A tryptophan on a helix marks this binding site on the target, a response regulatory domain-containing protein. Charged side chains and short loops lie around it, and an 86-residue minibinder is modelled against this surface. All structures and outcomes here come from computer prediction, and none has been tested experimentally.

Target sequence: MSVSKVLVVDDSPAHLENLKNIVSQAGCRVIQASSGTEAVALTKKEKPDLVLMDIVMDDLDGYGACREIMNDETTKDTPVVFVSTKNNRADKLWAEKQGARGLICKPYKDSEIIDVIKKY

Starting binder: GRPLTPAERRDESNLRIFAGLRRALRELERRGLGEAERAQPVTVEYRSVDTGRPEYIVFDNYEEFIDFLRRARRTIDRILADRAAQ

Modelled complex:
Amino acid sequence: MSVSKVLVVDDSPAHLENLKNIVSQAGCRVIQASSGTEAVALTKKEKPDLVLMDIVMDDLDGYGACREIMNDETTKDTPVVFVSTKNNRADKLWAEKQGARGLICKPYKDSEIIDVIKKY
Amino acid sequence: GRPLTPAERRDESNLRIFAGLRRALRELERRGLGEAERAQPVTVEYRSVDTGRPEYIVFDNYEEFIDFLRRARRTIDRILADRAAQ
């Protein structure tokens, strides 16, 4: 129940806006990134309580961004949850191997995002 | 001989999984990648860093397998680049 600042990451403006709206309606302050590189930089700068991040991005993908967050002593405790169209068991396993706390599949219900916020 | 850090354990785990993906790809190429073979599930075996036991990933078909292998390779490339910079 302590999450108050959430970084949302997606290179699709529509997906980013939808996620931003859900997180805002849950009462959290929202920081937005449109790339994996930007997500890493903003995690360091803003120290969000939770990162919600897409996997498939052209620059640095979500897996790479998560690895960088987890490898930096100043951000390694930040919970990262993926929100992605990739929904097979392999992607869930790979997400966990990068240090992510979970994976929500698109399309998702608002309640799935809200539940993650409440969990952390 | 010190214990691996969590980051080093994650990298080692990623490398073992990717080696398993590569072995599965070589086996598929050896048997042939015709249309029927591409439709079959692909099973990948790797050894867990944490338990030392074999673990398995099953993909529905070749396209899901190769798509995942390409994504995992991006992570592997970063691990190798980091090691080269040290």

The tryptophan is the target's W94. The binder approaches it with N14 and I17 from helix 1 and with F68, A72 and T75 from helix 3, while its strands cover the target's A90 and L93. Each variant is made from the template, the best design so far, and compared with it. Mutations are always in the binder.

## Variant 1: I17S

With I17S, predicted binding is stronger. The isoleucine in helix 1 lies against the target's W94 and K97, whereas serine leaves W94 and hydrogen-bonds to K97. Elsewhere, the binder's I76 reaches W94, F59 meets the target's N88, and E55 forms a salt bridge with the target's R89. The gain may owe as much to these adjustments as to the serine itself. This variant becomes the template.

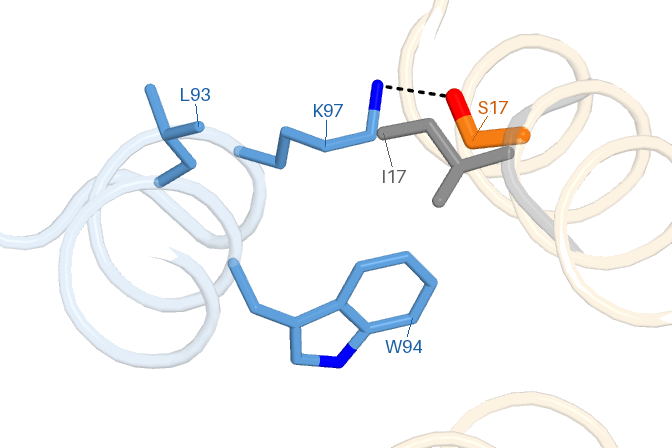
I17S beside the target's L93, W94 and K97, with the old side chain in gray, the new one in orange and target residues in blue. Here and below, any dashes link polar atoms that lie close in one sampled model; only those that persist from model to model count as bonds in the text.

## Variant 2: A7Q and F59A

Together, A7Q and F59A bring a large predicted loss. Glutamine in helix 1 makes fuller contact with the target's N71 than alanine does, although the binder's R10 loses its hydrogen bond to that residue. On strand 2, removing the phenylalanine ring gives up contact with the target's A90 and most of that with N88. The missing ring is a plausible cause, but the mutations are not separated here. Neither is kept.

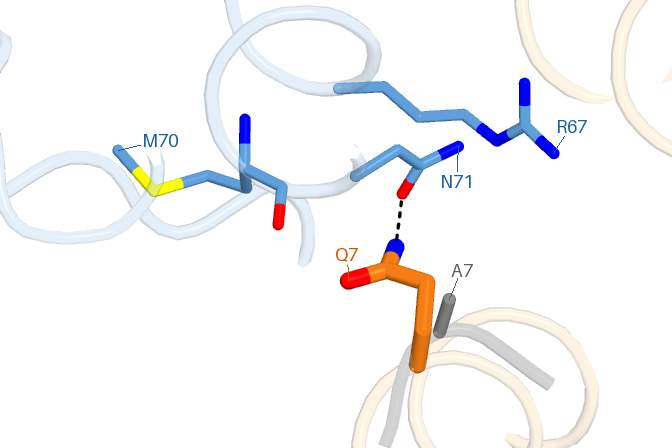
A7Q with the target's R67, M70 and N71.

## Variant 3: A7E

A7E is predicted to be tolerated, with no clear change. Glutamate also reaches the target's N71, but brings its negative charge near the target's E73, and the binder's R74 loses its salt bridge to D61. A longer side chain evidently fits here, which points suspicion toward F59A in the previous pair without proving it. The template keeps A7.

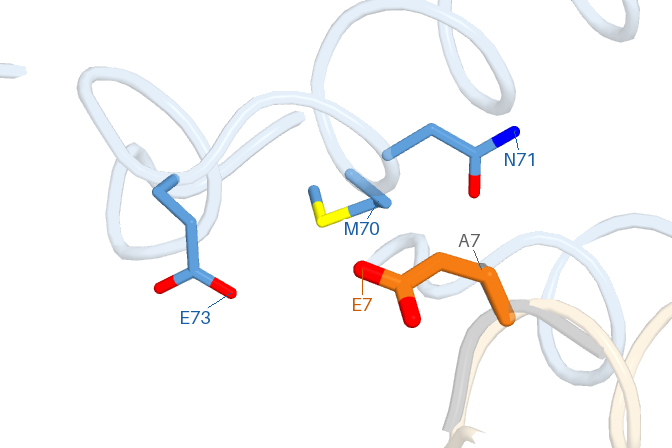
A7E with the target's M70, N71 and E73.

## Variant 4: L25R

The L25R variant is more likely to bind, by the model. Neither leucine nor arginine at this helix 1 position makes a lasting contact with the target. Farther away, the binder's I57 gains contact with the target's R89, and its R78 comes near the like-charged R67. These contacts do not readily explain the gain, which may be indirect. R25 is carried forward.

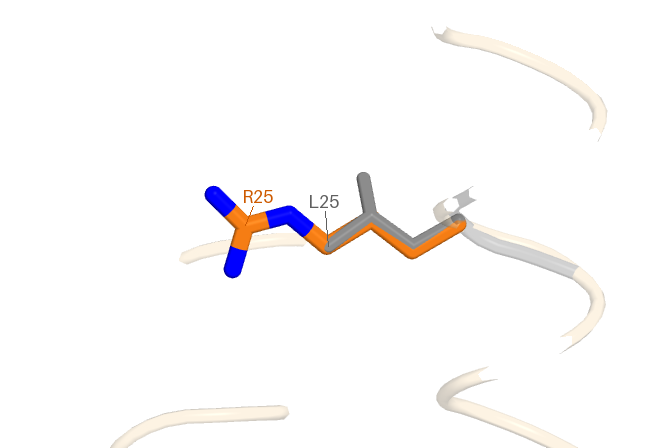
L25R, with no target residue near enough to be drawn.

## Variant 5: I79S

I79S leaves predicted binding about the same. The isoleucine in helix 3 rests against the target's R67, which the shorter serine only grazes. That arginine also has the binder's D11 and D82 as charged partners, so the nonpolar contact may add little. The template retains I79.

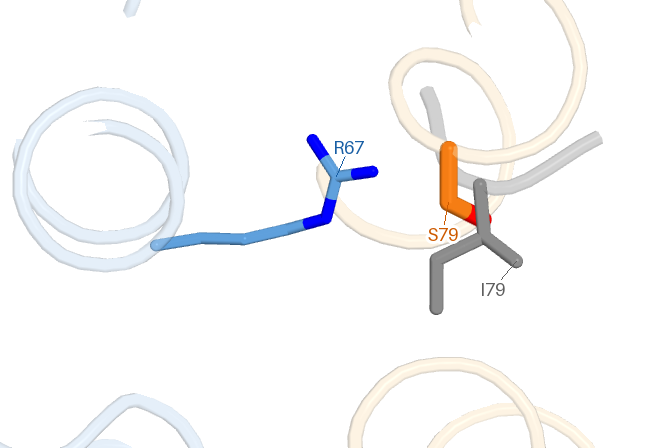
I79S next to the target's R67.

## Variant 6: R74F

R74F is predicted to be damaging. From helix 3, the arginine hydrogen-bonds to the backbone of the target's loop residues M57, D58 and D59 and forms a salt bridge with D61. Phenylalanine still touches D61 but can supply neither hydrogen bonds nor charge. This acidic loop appears to need a polar partner, and R74 stays.

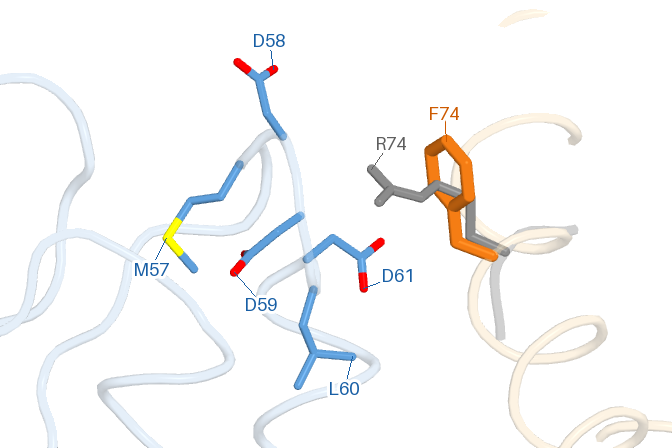
R74F at the target's loop from M57 to D61.

## Variant 7: A72G

After A72G, predicted binding is much weaker. The alanine methyl group in helix 3 sits against the target's W94, and glycine leaves almost no contact there. The binder's F18 now touches the tryptophan, apparently without compensating. Glycine also tends to destabilize helices, so the loss could reflect both poorer packing and a looser backbone. A72 is retained.

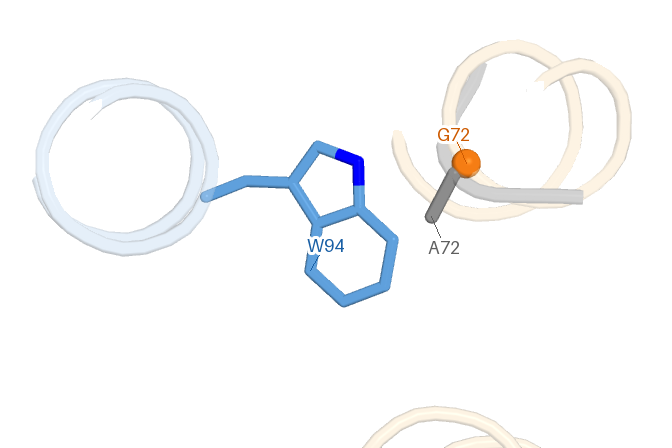
A72G beside the target's W94.

## Variant 8: R78W

The model finds R78W essentially neutral. Arginine in helix 3 contacts the target's L60 and pairs with E68, but also lies near the positive R67. Tryptophan keeps the L60 contact while removing both the attraction and the repulsion. These may offset each other, or both may be minor. The template is unchanged.

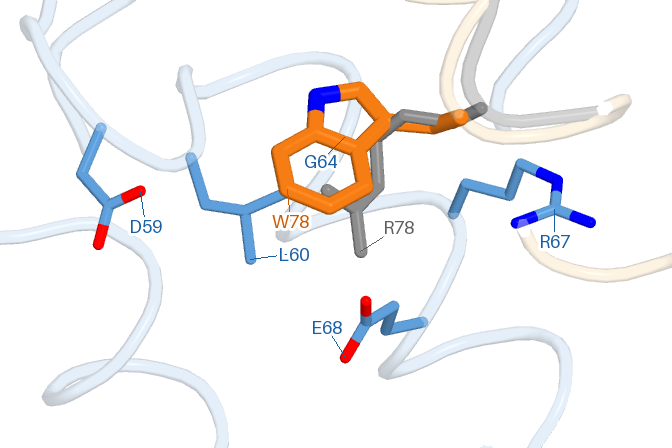
R78W among the target's L60, G64, R67 and E68.

## Variant 9: R10E

R10E makes the binder less likely to bind, by the model. The arginine in helix 1 hydrogen-bonds to the target's N71 and lies along K97 and Q98. Glutamate forms a salt bridge with K97 but loses N71 and Q98, and the binder's S17 no longer hydrogen-bonds to K97. The new charge pair seems to be worth less than the contacts it displaces, and R10 remains.

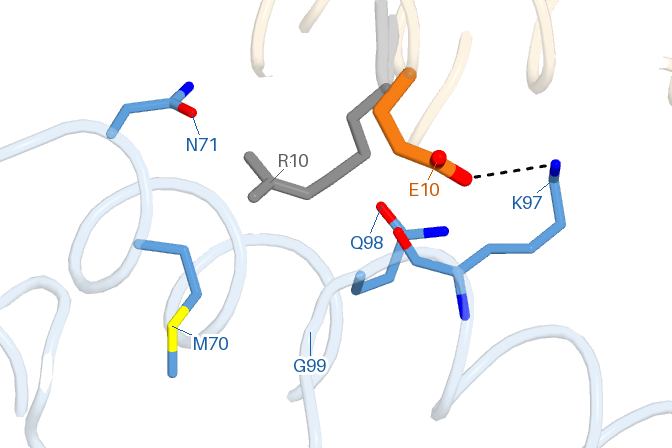
R10E with the target's M70, N71, K97 and Q98.

## Variant 10: N14S and S17I

Combining N14S with S17I is predicted to be advantageous. Serine at 14 preserves the asparagine's contact with the target's W94 and its hydrogen bond to Q98, using a smaller side chain. The restored isoleucine at 17 trades a hydrogen bond to K97 for packing across the target's L93, W94 and K97. A smaller residue at 14 may let isoleucine, one helical turn away, settle better than it does in the starting design. This comparison cannot divide the credit, and both mutations enter the template.

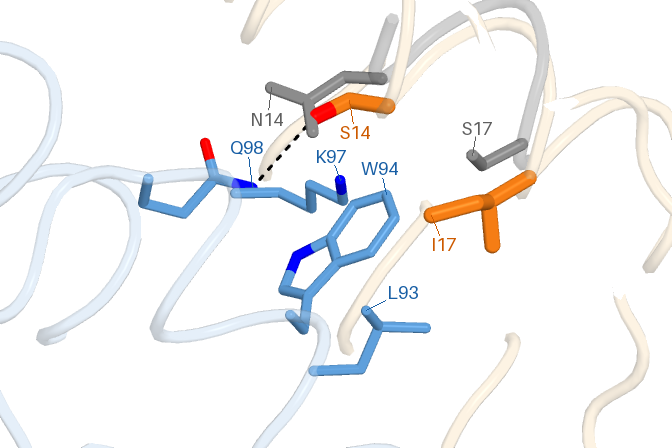
N14S and S17I facing the target's L93, W94, K97 and Q98.

## Variant 11: S14I

S14I produces a large predicted loss. Isoleucine touches the target's W94, K97 and Q98, but cannot make the serine's hydrogen bond to Q98. The binder's I76 also loses contact with W94. A bulky, branched side chain probably crowds the place where both binder helices meet the tryptophan. The template keeps S14.

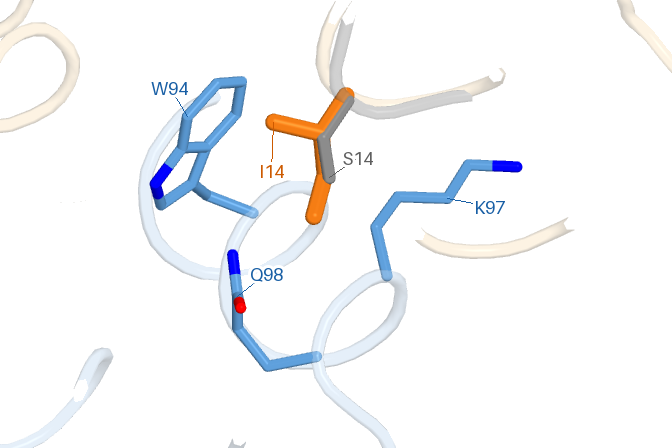
S14I against the target's W94, K97 and Q98.

## Variant 12: I57M and A72Q

With I57M and A72Q, predicted binding is far weaker. Methionine on strand 2 covers the target's A90 and L93 just as isoleucine does. Glutamine at 72 keeps contact with W94, adds a hydrogen bond to it and reaches the target's Y63. Meanwhile, the binder's R10 and S13 lose K97, and I17 loses L93. The larger residue at 72 may push helix 1 out of place, though a cost from methionine cannot be excluded. Both mutations are discarded.

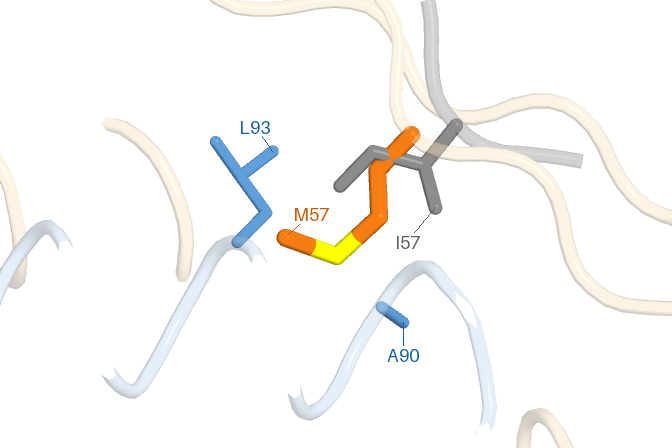
I57M with the target's A90 and L93.

## Variant 13: S13Q and S14V

The pair S13Q and S14V is predicted to be severely damaging. Glutamine at 13 maintains contact with the target's K97. Valine at 14 still meets W94 but has no hydroxyl for Q98, and the binder's I17 loses both L93 and K97. The resemblance to S14I suggests that valine is the problem, although its effect is not isolated. Both serines stay.

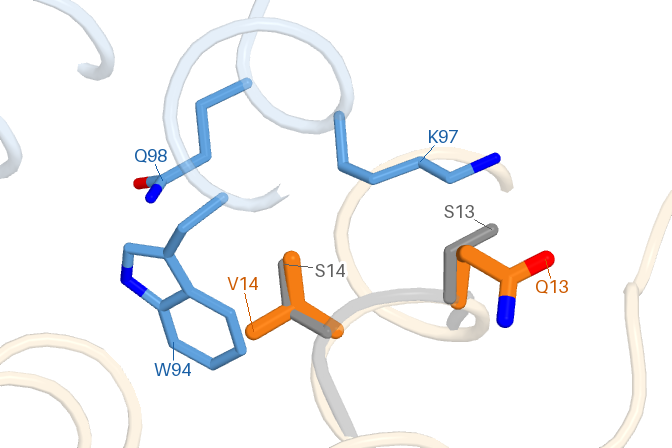
S13Q and S14V with the target's W94, K97 and Q98.

## Variant 14: S14N

Reverting position 14 with S14N leaves the binder much less likely to bind, by the model. Asparagine touches the target's W94 and hydrogen-bonds to Q98, as serine does, so that bond alone is not enough. The difference appears in its neighbours: R10 and S13 lose the target's K97, and I17 loses L93. This single change shows that serine matters when isoleucine occupies 17, probably because its small size lets helix 1 sit closely. S14 is kept.

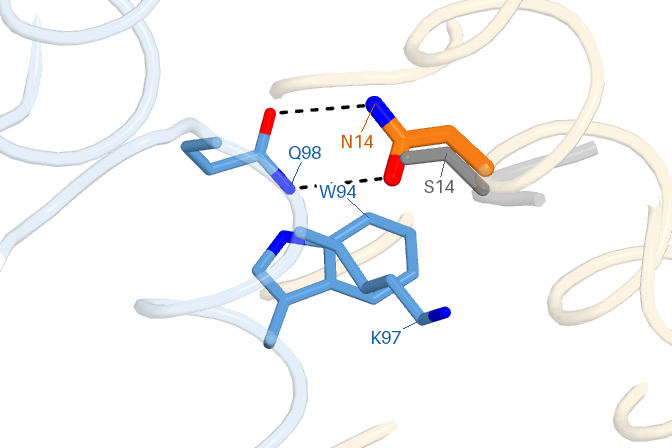
S14N beside the target's W94, K97 and Q98.

## Variant 15: I76T

I76T makes little difference to predicted binding. Threonine in helix 3 gives up most of the isoleucine's contact with the target's W94, while the neighbouring T75 gains contact with Q98. Position 76 seems to contribute less than position 72, even though both touch the same tryptophan. The template retains I76.

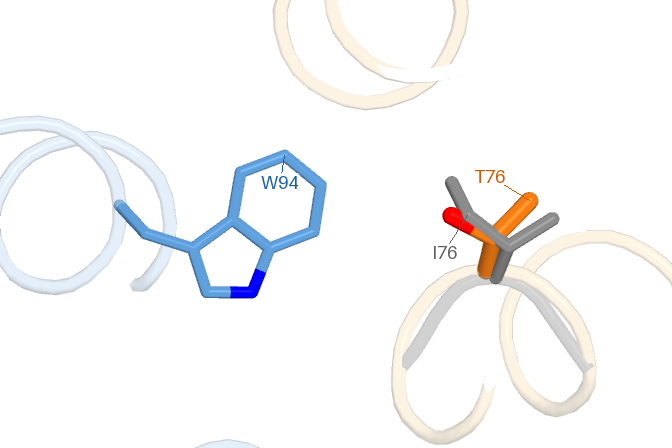
I76T near the target's W94.

## Variant 16: I17V

I17V is predicted to be tolerated, without a gain. Valine, one carbon smaller, holds on to the target's W94 but no longer reaches L93 or K97. The binder's S13 now hydrogen-bonds to K97, and R10 to the target's N71, which may compensate. The full reach of isoleucine thus appears dispensable, though I17 stays in the template.

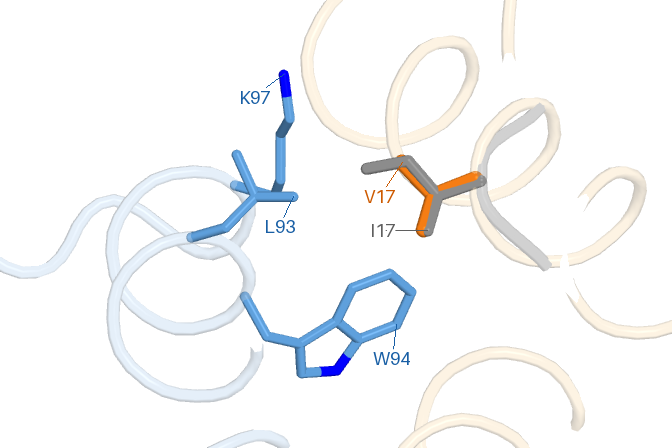
I17V with the target's L93, W94 and K97.

## Variant 17: R78M

With R78M, predicted binding holds steady. Methionine gives up the salt bridge to the target's E68 and instead lies along L60, G64 and E68. As with tryptophan, an uncharged side chain seems to serve as well as arginine here. The mutation is not adopted.

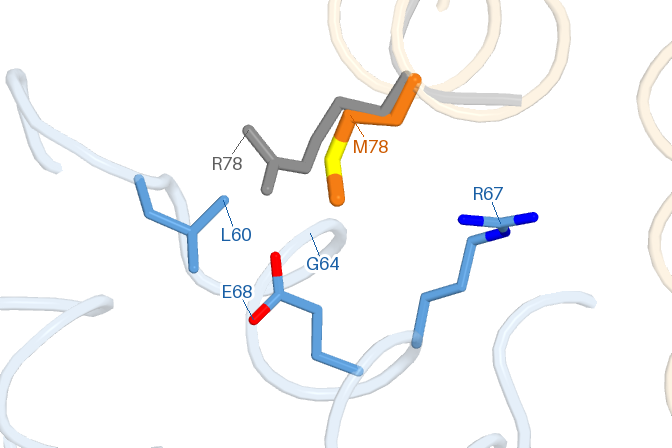
R78M among the target's L60, G64, R67 and E68.

## Variant 18: R78K

R78K gives neither a clear predicted gain nor a loss. Lysine reproduces the arginine's contact with the target's L60 and its salt bridge to E68. Every residue tried at 78 reaches L60, suggesting that enough length to do so matters more than charge. R78 remains.

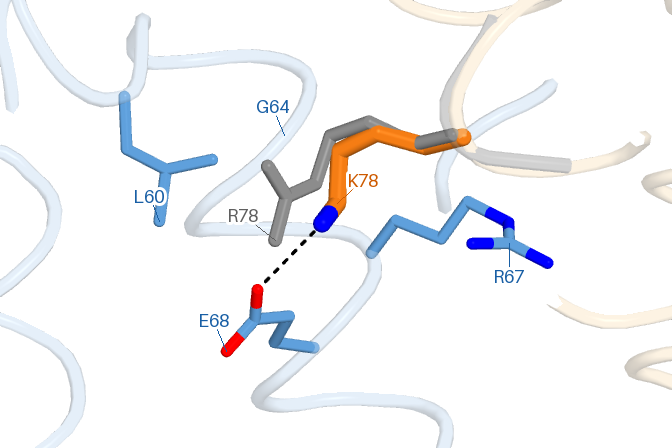
R78K with the target's L60, G64, R67 and E68.

## Variant 19: R10V and D11R

R10V together with D11R causes a large predicted loss. Valine at 10 scarcely reaches the target's K97, which the arginine lies against. Arginine at 11 abolishes the aspartate's salt bridge with the target's R67 and finds no stable partner of its own. Either change in helix 1 could be responsible, and neither is kept.

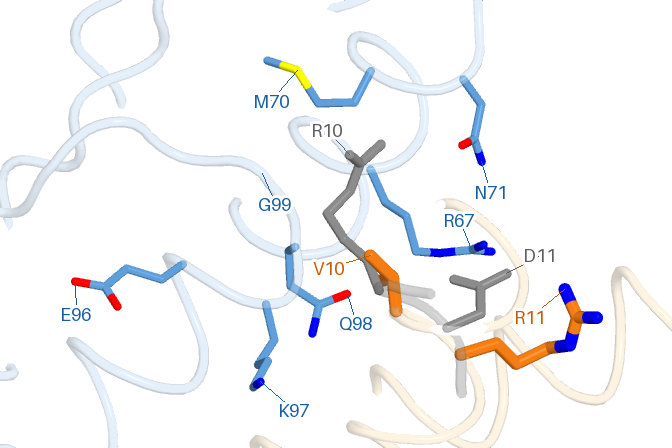
R10V and D11R with the target's R67, M70, N71, K97 and Q98.

## The final design

The best design is variant 10, which differs from the start only by N14S and L25R. Its predicted binding is much stronger than that of the starting design, and the model is confident in its interface.

Final binder: GRPLTPAERRDESSLRIFAGLRRARRELERRGLGEAERAQPVTVEYRSVDTGRPEYIVFDNYEEFIDFLRRARRTIDRILADRAAQ

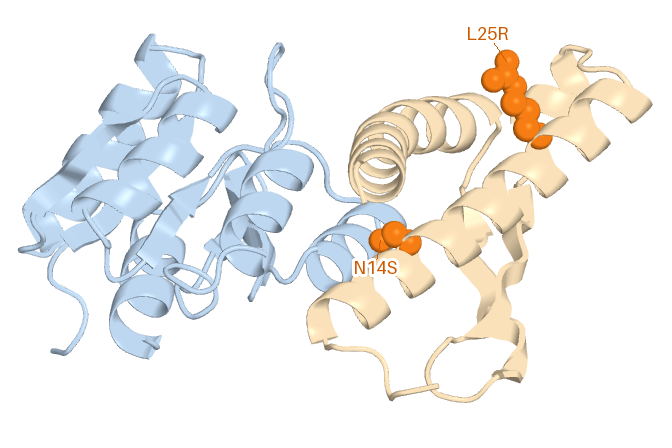
The final complex, with the target in pale blue, the binder in pale orange and the side chains that differ from the start as orange spheres.

## What the target asks of a binder

The predictions favor a close fit around the target's W94, with small residues at binder positions 14 and 72. Serine suits 14, where it also hydrogen-bonds to Q98, and alanine suits 72. Isoleucine or valine at 17 completes this surface alongside F68 and T75. Y46, I57 and F59 cover the target's A90 and L93, although none is tested alone.

Around this centre, the predictions favor arginine at 74 for the target's acidic loop, and arginine over glutamate at 10. The final model also pairs the binder's D11 and D82 with R67, D67 with K86, and R71 with D91. Positions 7, 76, 78 and 79 accept the single substitutions tried, and arginine at 25 is favored without a direct contact.

The changes to avoid, by the model, are larger side chains at 14, glycine at 72, phenylalanine at 74 and glutamate at 10. Removing the ring at 59, enlarging 72 and reversing the charge at 11 are also suspect, though each is seen only alongside another mutation.